Researcher: The target is the ribosomal-processing cysteine protease Prp from Blautia: MIHVRVHKNGIEMYGHAECSVNGQDIVCAAISALTCSLINSLSDLAMENIRQETGSGMTVIAWQKLTDKGKLLVDSWYLSLLDINREYNCIKFI

The starting binder is a nanobody, numbered sequentially along its chain: QVQLVESGGGLVQPGGSLRLSCAASGFTISSYMMTWVRQAPGKGPEWIAVIRKSGITDRTDSTKGRFTISRDNAKNTLYLQMTSLKPEDTALYYCAKIAHITAMGDKDYRGPGTQVTVSS

Predicted complex (target, then binder):
């Protein structure tokens, strides 16, 4: 189960997908790719000042304030996670 | 200008049902993603269900399929049908217009809520 928390100053993710063998690698890869894209887009496209930390089974993205562009990128990422979870049921939003 | 007003809460026995309503004004609910959120005493806010602009719905696993979000676009009203209620469902329930994830639960984008109390 991957835990995802979104609040006004950041995103916290931890845990691992525990799906069937056929779904587990695909889900982890999809979430990682979407999160990497979010980090890069926040920095390079929305020009947000963010800090990221990635460790074993944990990802933290932090900011003081997002512009409307940054908020839209986070919304897009969040919707994508909802779509993945509808199919695979391996994400808990807290 | 945006207003959301919840109703339909109350005291109910375990196993009972309630239908919560959220009357919206100042905007068209079908143009936005709408959600129901609950906050139990001593806990942070927990989203329950969301309905997208397209009509696609998502719901949290914690309610185990007992709660269903819907809307009536002609009445500009959002609903939460709650069944098989349990004491752990006791909370303040409010609807929200989701403009941005970082604003979720912000008072400017939600109503004051309606209390649901499940007790024998």
């Amino acid at each position: 189960m991957i835990h995802v928390r979104v609040h006004k100053n950041g995103i916290e993710m931890y845990g691992h997908a525990e799906c069937s063998v056929n779904g587990q690698d695909i889900v982890c890869a999809a979430i990682s790719a979407l999160t990497c894209s979010l980090i890069n887009s926040l920095s390079d496209l929305a020009m947000e000042n963010i800090r990221q930390e990635t460790g074993s089974g944990m990802t933290v993205i932090a900011w003081q304030k997002l512009t409307d562009k940054g908020k839209l990128l986070v919304d897009s990422w969040y919707l994508s996670l909802l779509d993945i979870n509808r199919e695979y049921n391996c994400i808990k939003f807290i | 200008q945006v207003q959301l007003v919840e109703s339909g809460g109350g005291l109910v026995q375990p196993g009972g049902s309630l239908r919560l309503s959220c009357a919206a004004s100042g905007f068209t609910i079908s143009s936005y993603m709408m959600t129901w959120v609950r906050q139990a005493p001593g806990k942070g806010p927990e989203w329950i269900a969301v309905i997208r602009k397209s009509g696609i719905t998502d719901r949290t696993d914690s309610t185990k399929g007992r709660f269903t979000i819907s809307r009536d676009n002609a009445k500009n009203t959002l609903y939460l049908q709650m069944t098989s209620l349990k004491p752990e469902d006791t909370a303040l329930y409010y609807c929200a217009k989701i403009a941005h994830i970082t604003a979720m639960g912000d008072k400017d984008y939600r109503g004051p809520g309606t209390q649901v109390t499940v007790s024998s």

Where does it sit?

Modeller: Mainly on a target helix that presents hydrophobic Tyr78, Leu79 and Leu82, with Lys71 and Asp75 toward one end and Asp83 and Arg86 toward the other. The binder's CDR3 loop meets the first charged pair and CDR2 the second, while its Trp47 reaches target Phe93 on a strand. All structures and outcomes here are computed predictions for the interface, not measurements.

Researcher: Taking that design as the template, what does I56D+T57E do?

Modeller: It ranks far lower. In the template, binder Ile56 grazes target Arg86, and the Thr57 backbone hydrogen-bonds to it. Acids might seem to suit that arginine, but the mutant has no reliable pose to explain the drop.

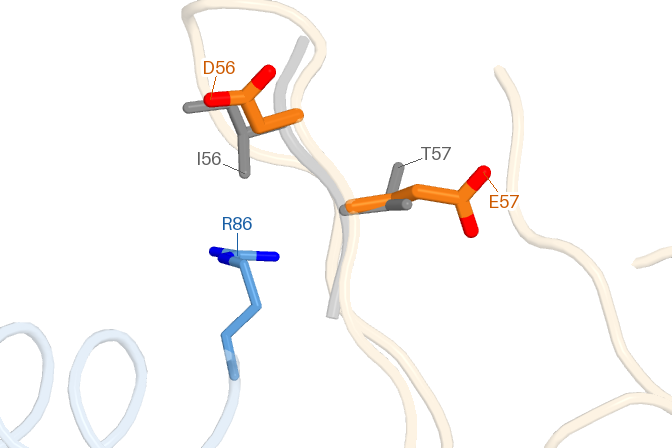
I56D+T57E overlaid on the template's pose near target Arg86, with old side chains gray, new ones orange and target residues blue. The close-ups each come from a single predicted structure, whose polar contacts are dashed; a bond that most other predictions lack is treated as absent in the text.

Researcher: And R52Y+I101T?

Modeller: That is expected to hurt badly. Binder Arg52 forms a salt bridge with target Asp83, while Ile101 rests against target Val6, Asp75 and Tyr78. Losing either the charge or the hydrophobic bulk could matter, though the mutant's placement is uncertain.

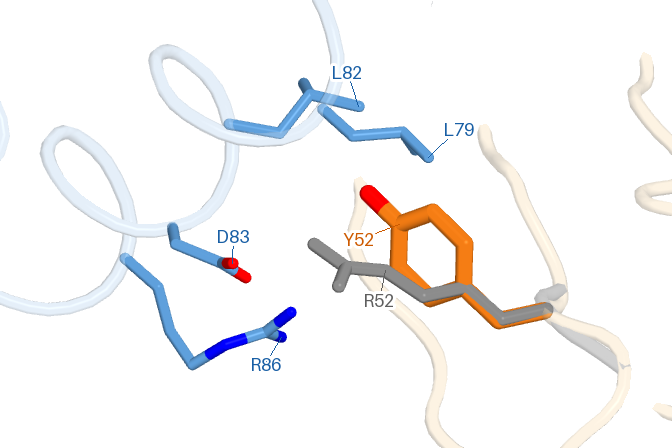
R52Y overlaid on the template's pose, with target Leu79, Leu82, Asp83 and Arg86.

Researcher: What about H100Y alone?

Modeller: It ranks about level, so the template stays. Binder His100 lies against target Lys71 and hydrogen-bonds to Asp75. Tyrosine touches both without that bond, and binder Thr102 gains contact with target Val74, perhaps compensating.

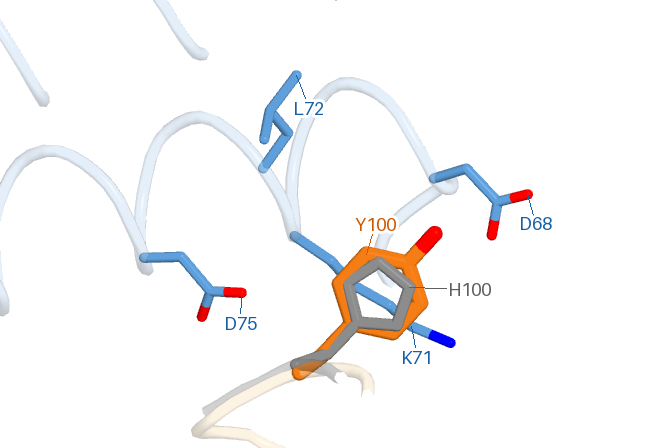
H100Y with target Asp68, Lys71, Leu72 and Asp75.

Researcher: How does D58N+A99D fare?

Modeller: It ranks higher and becomes the template. Binder residue 58 gives up its salt bridge to target Arg86 but stays against Leu82, and residue 99 still only brushes target Asp75. Binder Ile56 and Thr102 settle against target Arg86 and Val74, respectively. The benefit may be indirect, and neither mutation can be credited alone.

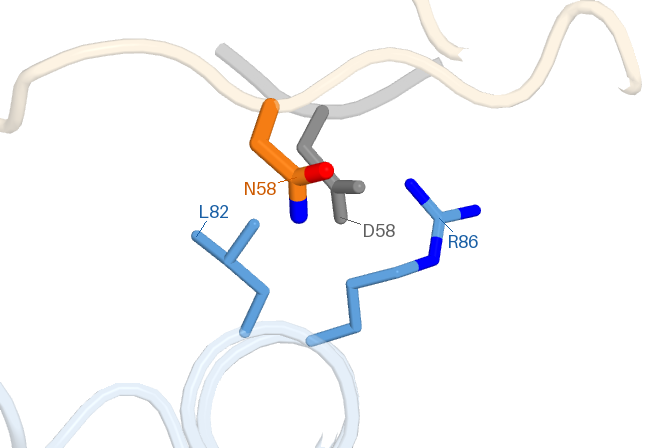
D58N beside target Leu82 and Arg86.

Researcher: What happens with V50S+N58W?

Modeller: The mutant ranks much lower. Binder Val50 skims target Leu82, and Asn58 rests on it. Serine adds polarity near that leucine and tryptophan may crowd it, but no dependable pose emerges.

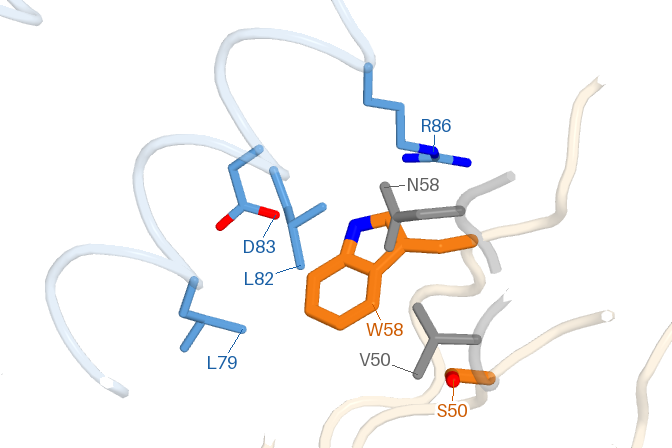
V50S+N58W with target Leu79, Leu82, Asp83 and Arg86.

Researcher: And R52K+I101L?

Modeller: Far lower too, with no clear placement. Charge and hydrophobicity are preserved, so the binder may need arginine's reach toward target Asp83, or isoleucine's branching against target Val6 and Tyr78.

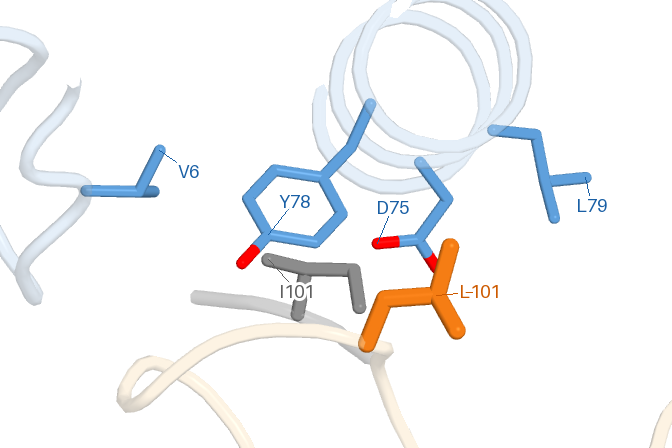
I101L among target Val6, Asp75, Tyr78 and Leu79.

Researcher: What does N58F+H100Q do?

Modeller: It is expected to hurt greatly. Phenylalanine puts a large ring beside target Leu82, and glutamine replaces the histidine bonded to target Asp75. Without a trustworthy pose, the cause stays open.

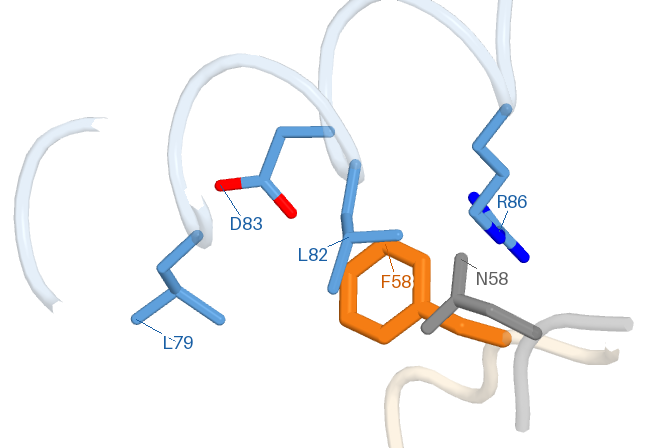
N58F near target Leu79, Leu82, Asp83 and Arg86.

Researcher: How about I101P+G105D?

Modeller: It ranks lower. Binder Pro101 touches target Asp75, Tyr78 and Leu79, but loses Val6 and the backbone hydrogen bond to Asp75, consistent with proline lacking an amide hydrogen. The pose shifts, adding some contacts but parting binder Met33 from target Leu79 and binder Trp47 from target Phe93. Binder residue 105 has no stable contact either way.

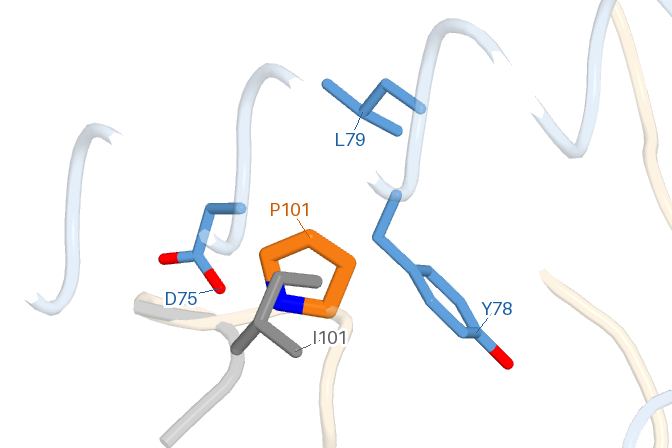
I101P with target Asp75, Tyr78 and Leu79, the old binder overlaid on the new pose.

Researcher: And D99R+T102N?

Modeller: That ranks far below the template. It reverses a binder charge near target Asp75 and removes the threonine lying against target Val74. Either could contribute, as the new pose is unresolved.

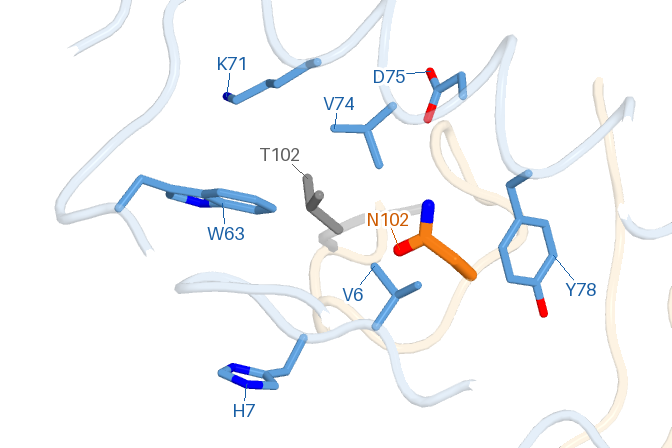
T102N overlaid on the template's pose near target Val6, His7, Val74 and Asp75.

Researcher: What does A103E do?

Modeller: It is expected to help, and joins the template. Binder Ala103 has no lasting contact, whereas glutamate forms a salt bridge with target Lys71. That charge pairing probably explains the gain, and binder His100 also nestles against target Asp75.

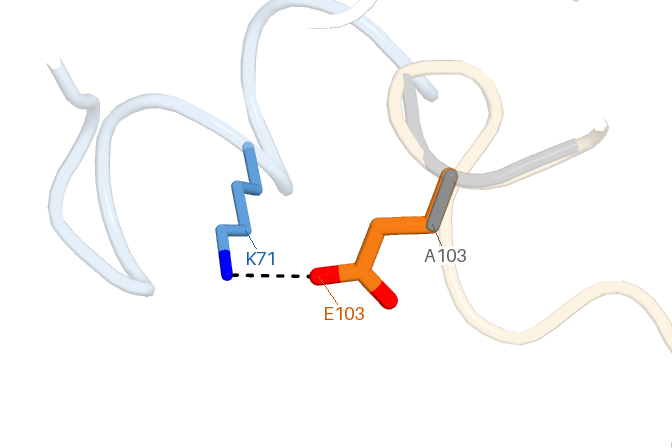
A103E beside target Lys71.

Researcher: What of H100Y+E103D?

Modeller: This mutant ranks lower. Binder Asp103 still pairs with target Lys71, but Tyr100 leans on target Asp68 and Lys71, losing histidine's hold on Asp75. A new hydrogen bond joins binder Asp61 to target Asn89. Since H100Y alone is neutral on the starting design, the shorter acid or the combination may be responsible.

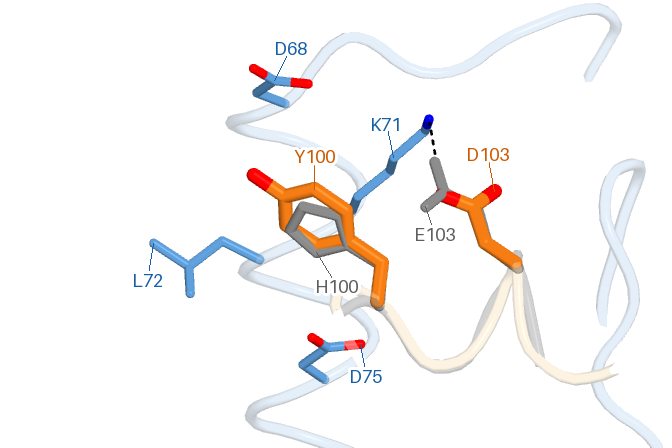
H100Y+E103D with target Asp68, Lys71, Leu72 and Asp75.

Researcher: And I56E+N58I?

Modeller: It is expected to hurt. Binder Glu56 and Asp61 gain salt bridges to target Arg86 and Lys92, respectively, but Glu56 also approaches the like charge of target Asp83. Hydrogen bonds disappear between binder Asn58 and the target Leu82 backbone, and between the binder Thr57 backbone and target Arg86. Those costs plausibly outweigh the bridges.

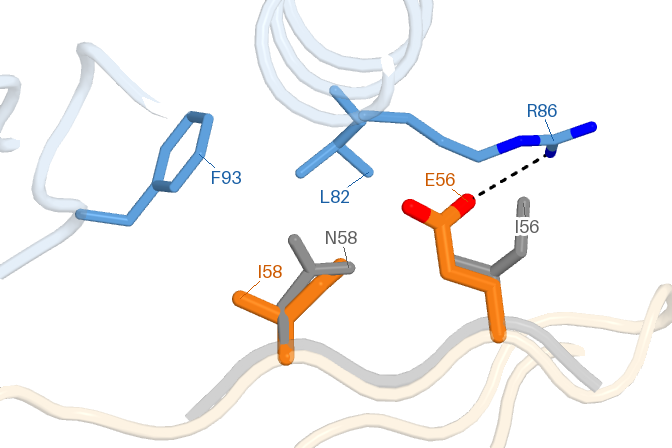
I56E+N58I with target Leu82, Arg86 and Phe93, the old binder overlaid on the new pose.

Researcher: How does V50W+H100R compare?

Modeller: It ranks higher, and both mutations enter the template. Where valine hardly reaches target Leu82, binder Trp50 presses against target Tyr78, Leu82 and Phe93 and hydrogen-bonds to Tyr78, so its broad ring seems suited to this hydrophobic patch. Binder Arg100 stays against target Lys71 and forms a salt bridge with Asp75. Binder Ile56 loosens from target Arg86, but the framework engages further: Glu46 meets target Lys92, and Trp47 adds contact with target Ile94 and a backbone-to-backbone hydrogen bond with Phe93.

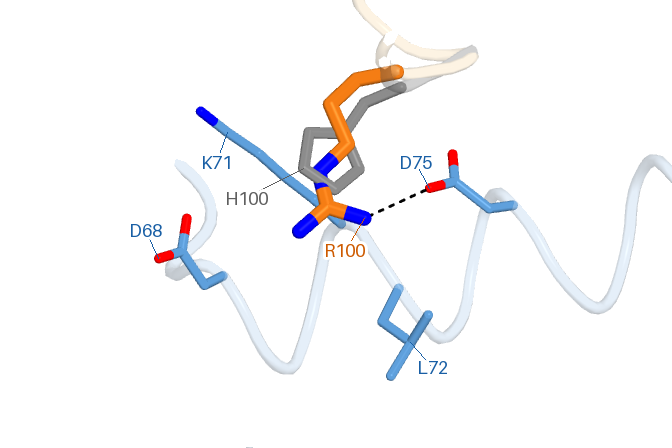
H100R with target Asp68, Lys71, Leu72 and Asp75.

Researcher: What about I56N+R100Y?

Modeller: The ranking barely moves, and the template stands. Binder Tyr100 keeps target Lys71 but forfeits the Asp75 bridge. Binder residue 56 loses its faint contact with target Arg86, while binder Asn58 gains a hydrogen bond there.

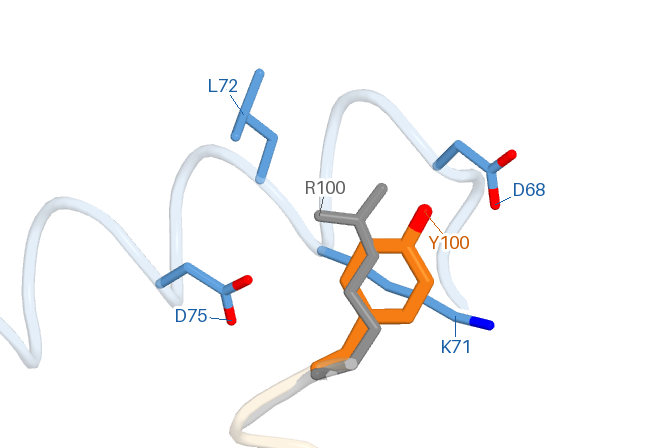
R100Y near target Asp68, Lys71, Leu72 and Asp75.

Researcher: And M33E+T57Q?

Modeller: It ranks far lower. Binder Met33 covers target Leu79, and the Thr57 backbone bonds to target Arg86. A charge against leucine is a plausible penalty, but the pose is too uncertain to tell.

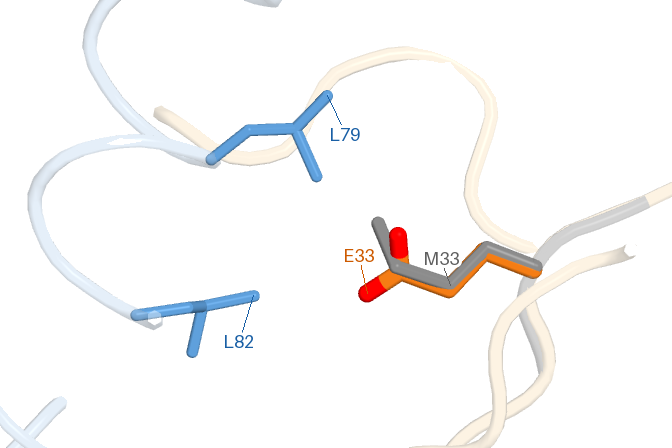
M33E overlaid on the template's pose beside target Leu79 and Leu82.

Researcher: What does W50V+R100Y do?

Modeller: It is expected to hurt severely. Binder Val50 merely brushes target Leu82, Tyr100 lacks the bridge to target Asp75, and the added framework contacts vanish. Because R100Y is tolerated alongside I56N, losing tryptophan is the likelier cause.

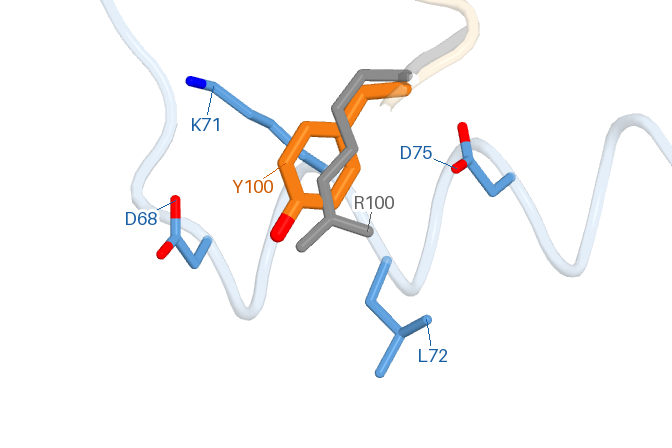
R100Y with target Asp68, Lys71, Leu72 and Asp75.

Researcher: And R100H+G105Y?

Modeller: It ranks about the same and is not kept. Binder His100 trades the salt bridge to target Asp75 for packing and a hydrogen bond. Unlike glycine, binder Tyr105 reaches target Arg5 and His7 and hydrogen-bonds to the Ile94 backbone, yet the pair brings no net gain.

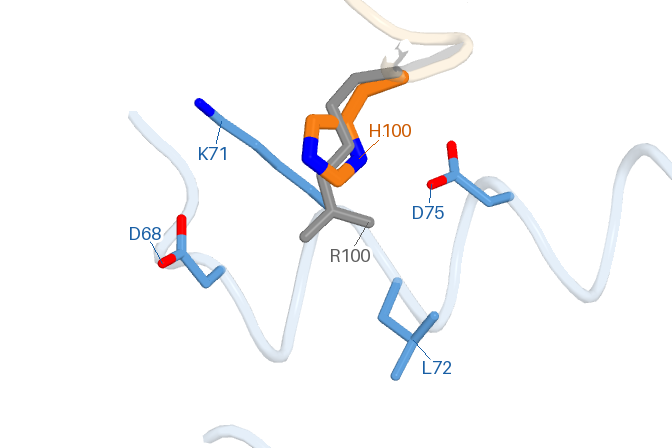
R100H beside target Asp68, Lys71, Leu72 and Asp75.

Researcher: Which design is best overall?

Modeller: The one carrying V50W+D58N+A99D+H100R+A103E, which ranks far above the start and has a confidently predicted interface: QVQLVESGGGLVQPGGSLRLSCAASGFTISSYMMTWVRQAPGKGPEWIAWIRKSGITNRTDSTKGRFTISRDNAKNTLYLQMTSLKPEDTALYYCAKIDRITEMGDKDYRGPGTQVTVSS

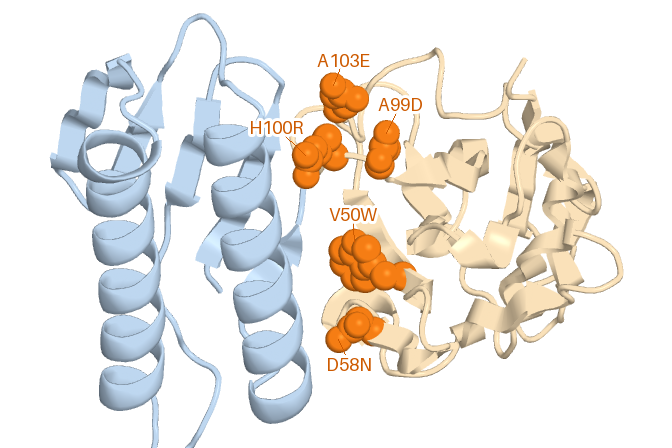
The final complex, with the target pale blue, the binder pale orange and side chains that differ from the start as orange spheres.

Researcher: So what does this target want from a binder?

Modeller: The predictions favor a hydrophobic center with matched polar edges. Binder Trp50 and Trp47 cover the patch around target Tyr78, Leu82 and Phe93, Met33 covers target Leu79, and Ile101 meets target Val6 and Tyr78 while its backbone bonds to Asp75.

At the edges, they favor binder Glu103 opposite target Lys71, Arg52 opposite target Asp83, and a compact polar residue such as asparagine at 58. Binder Thr57 and Thr102 supply backbone hydrogen bonds to target Arg86 and Lys8. Binder position 100 appears more tolerant, taking arginine, histidine or sometimes tyrosine.

They argue against shrinking binder residue 50, placing bulky hydrophobes at 58, charging 33, or replacing Arg52 or Ile101 even conservatively, though each of these cautions rests on paired mutations.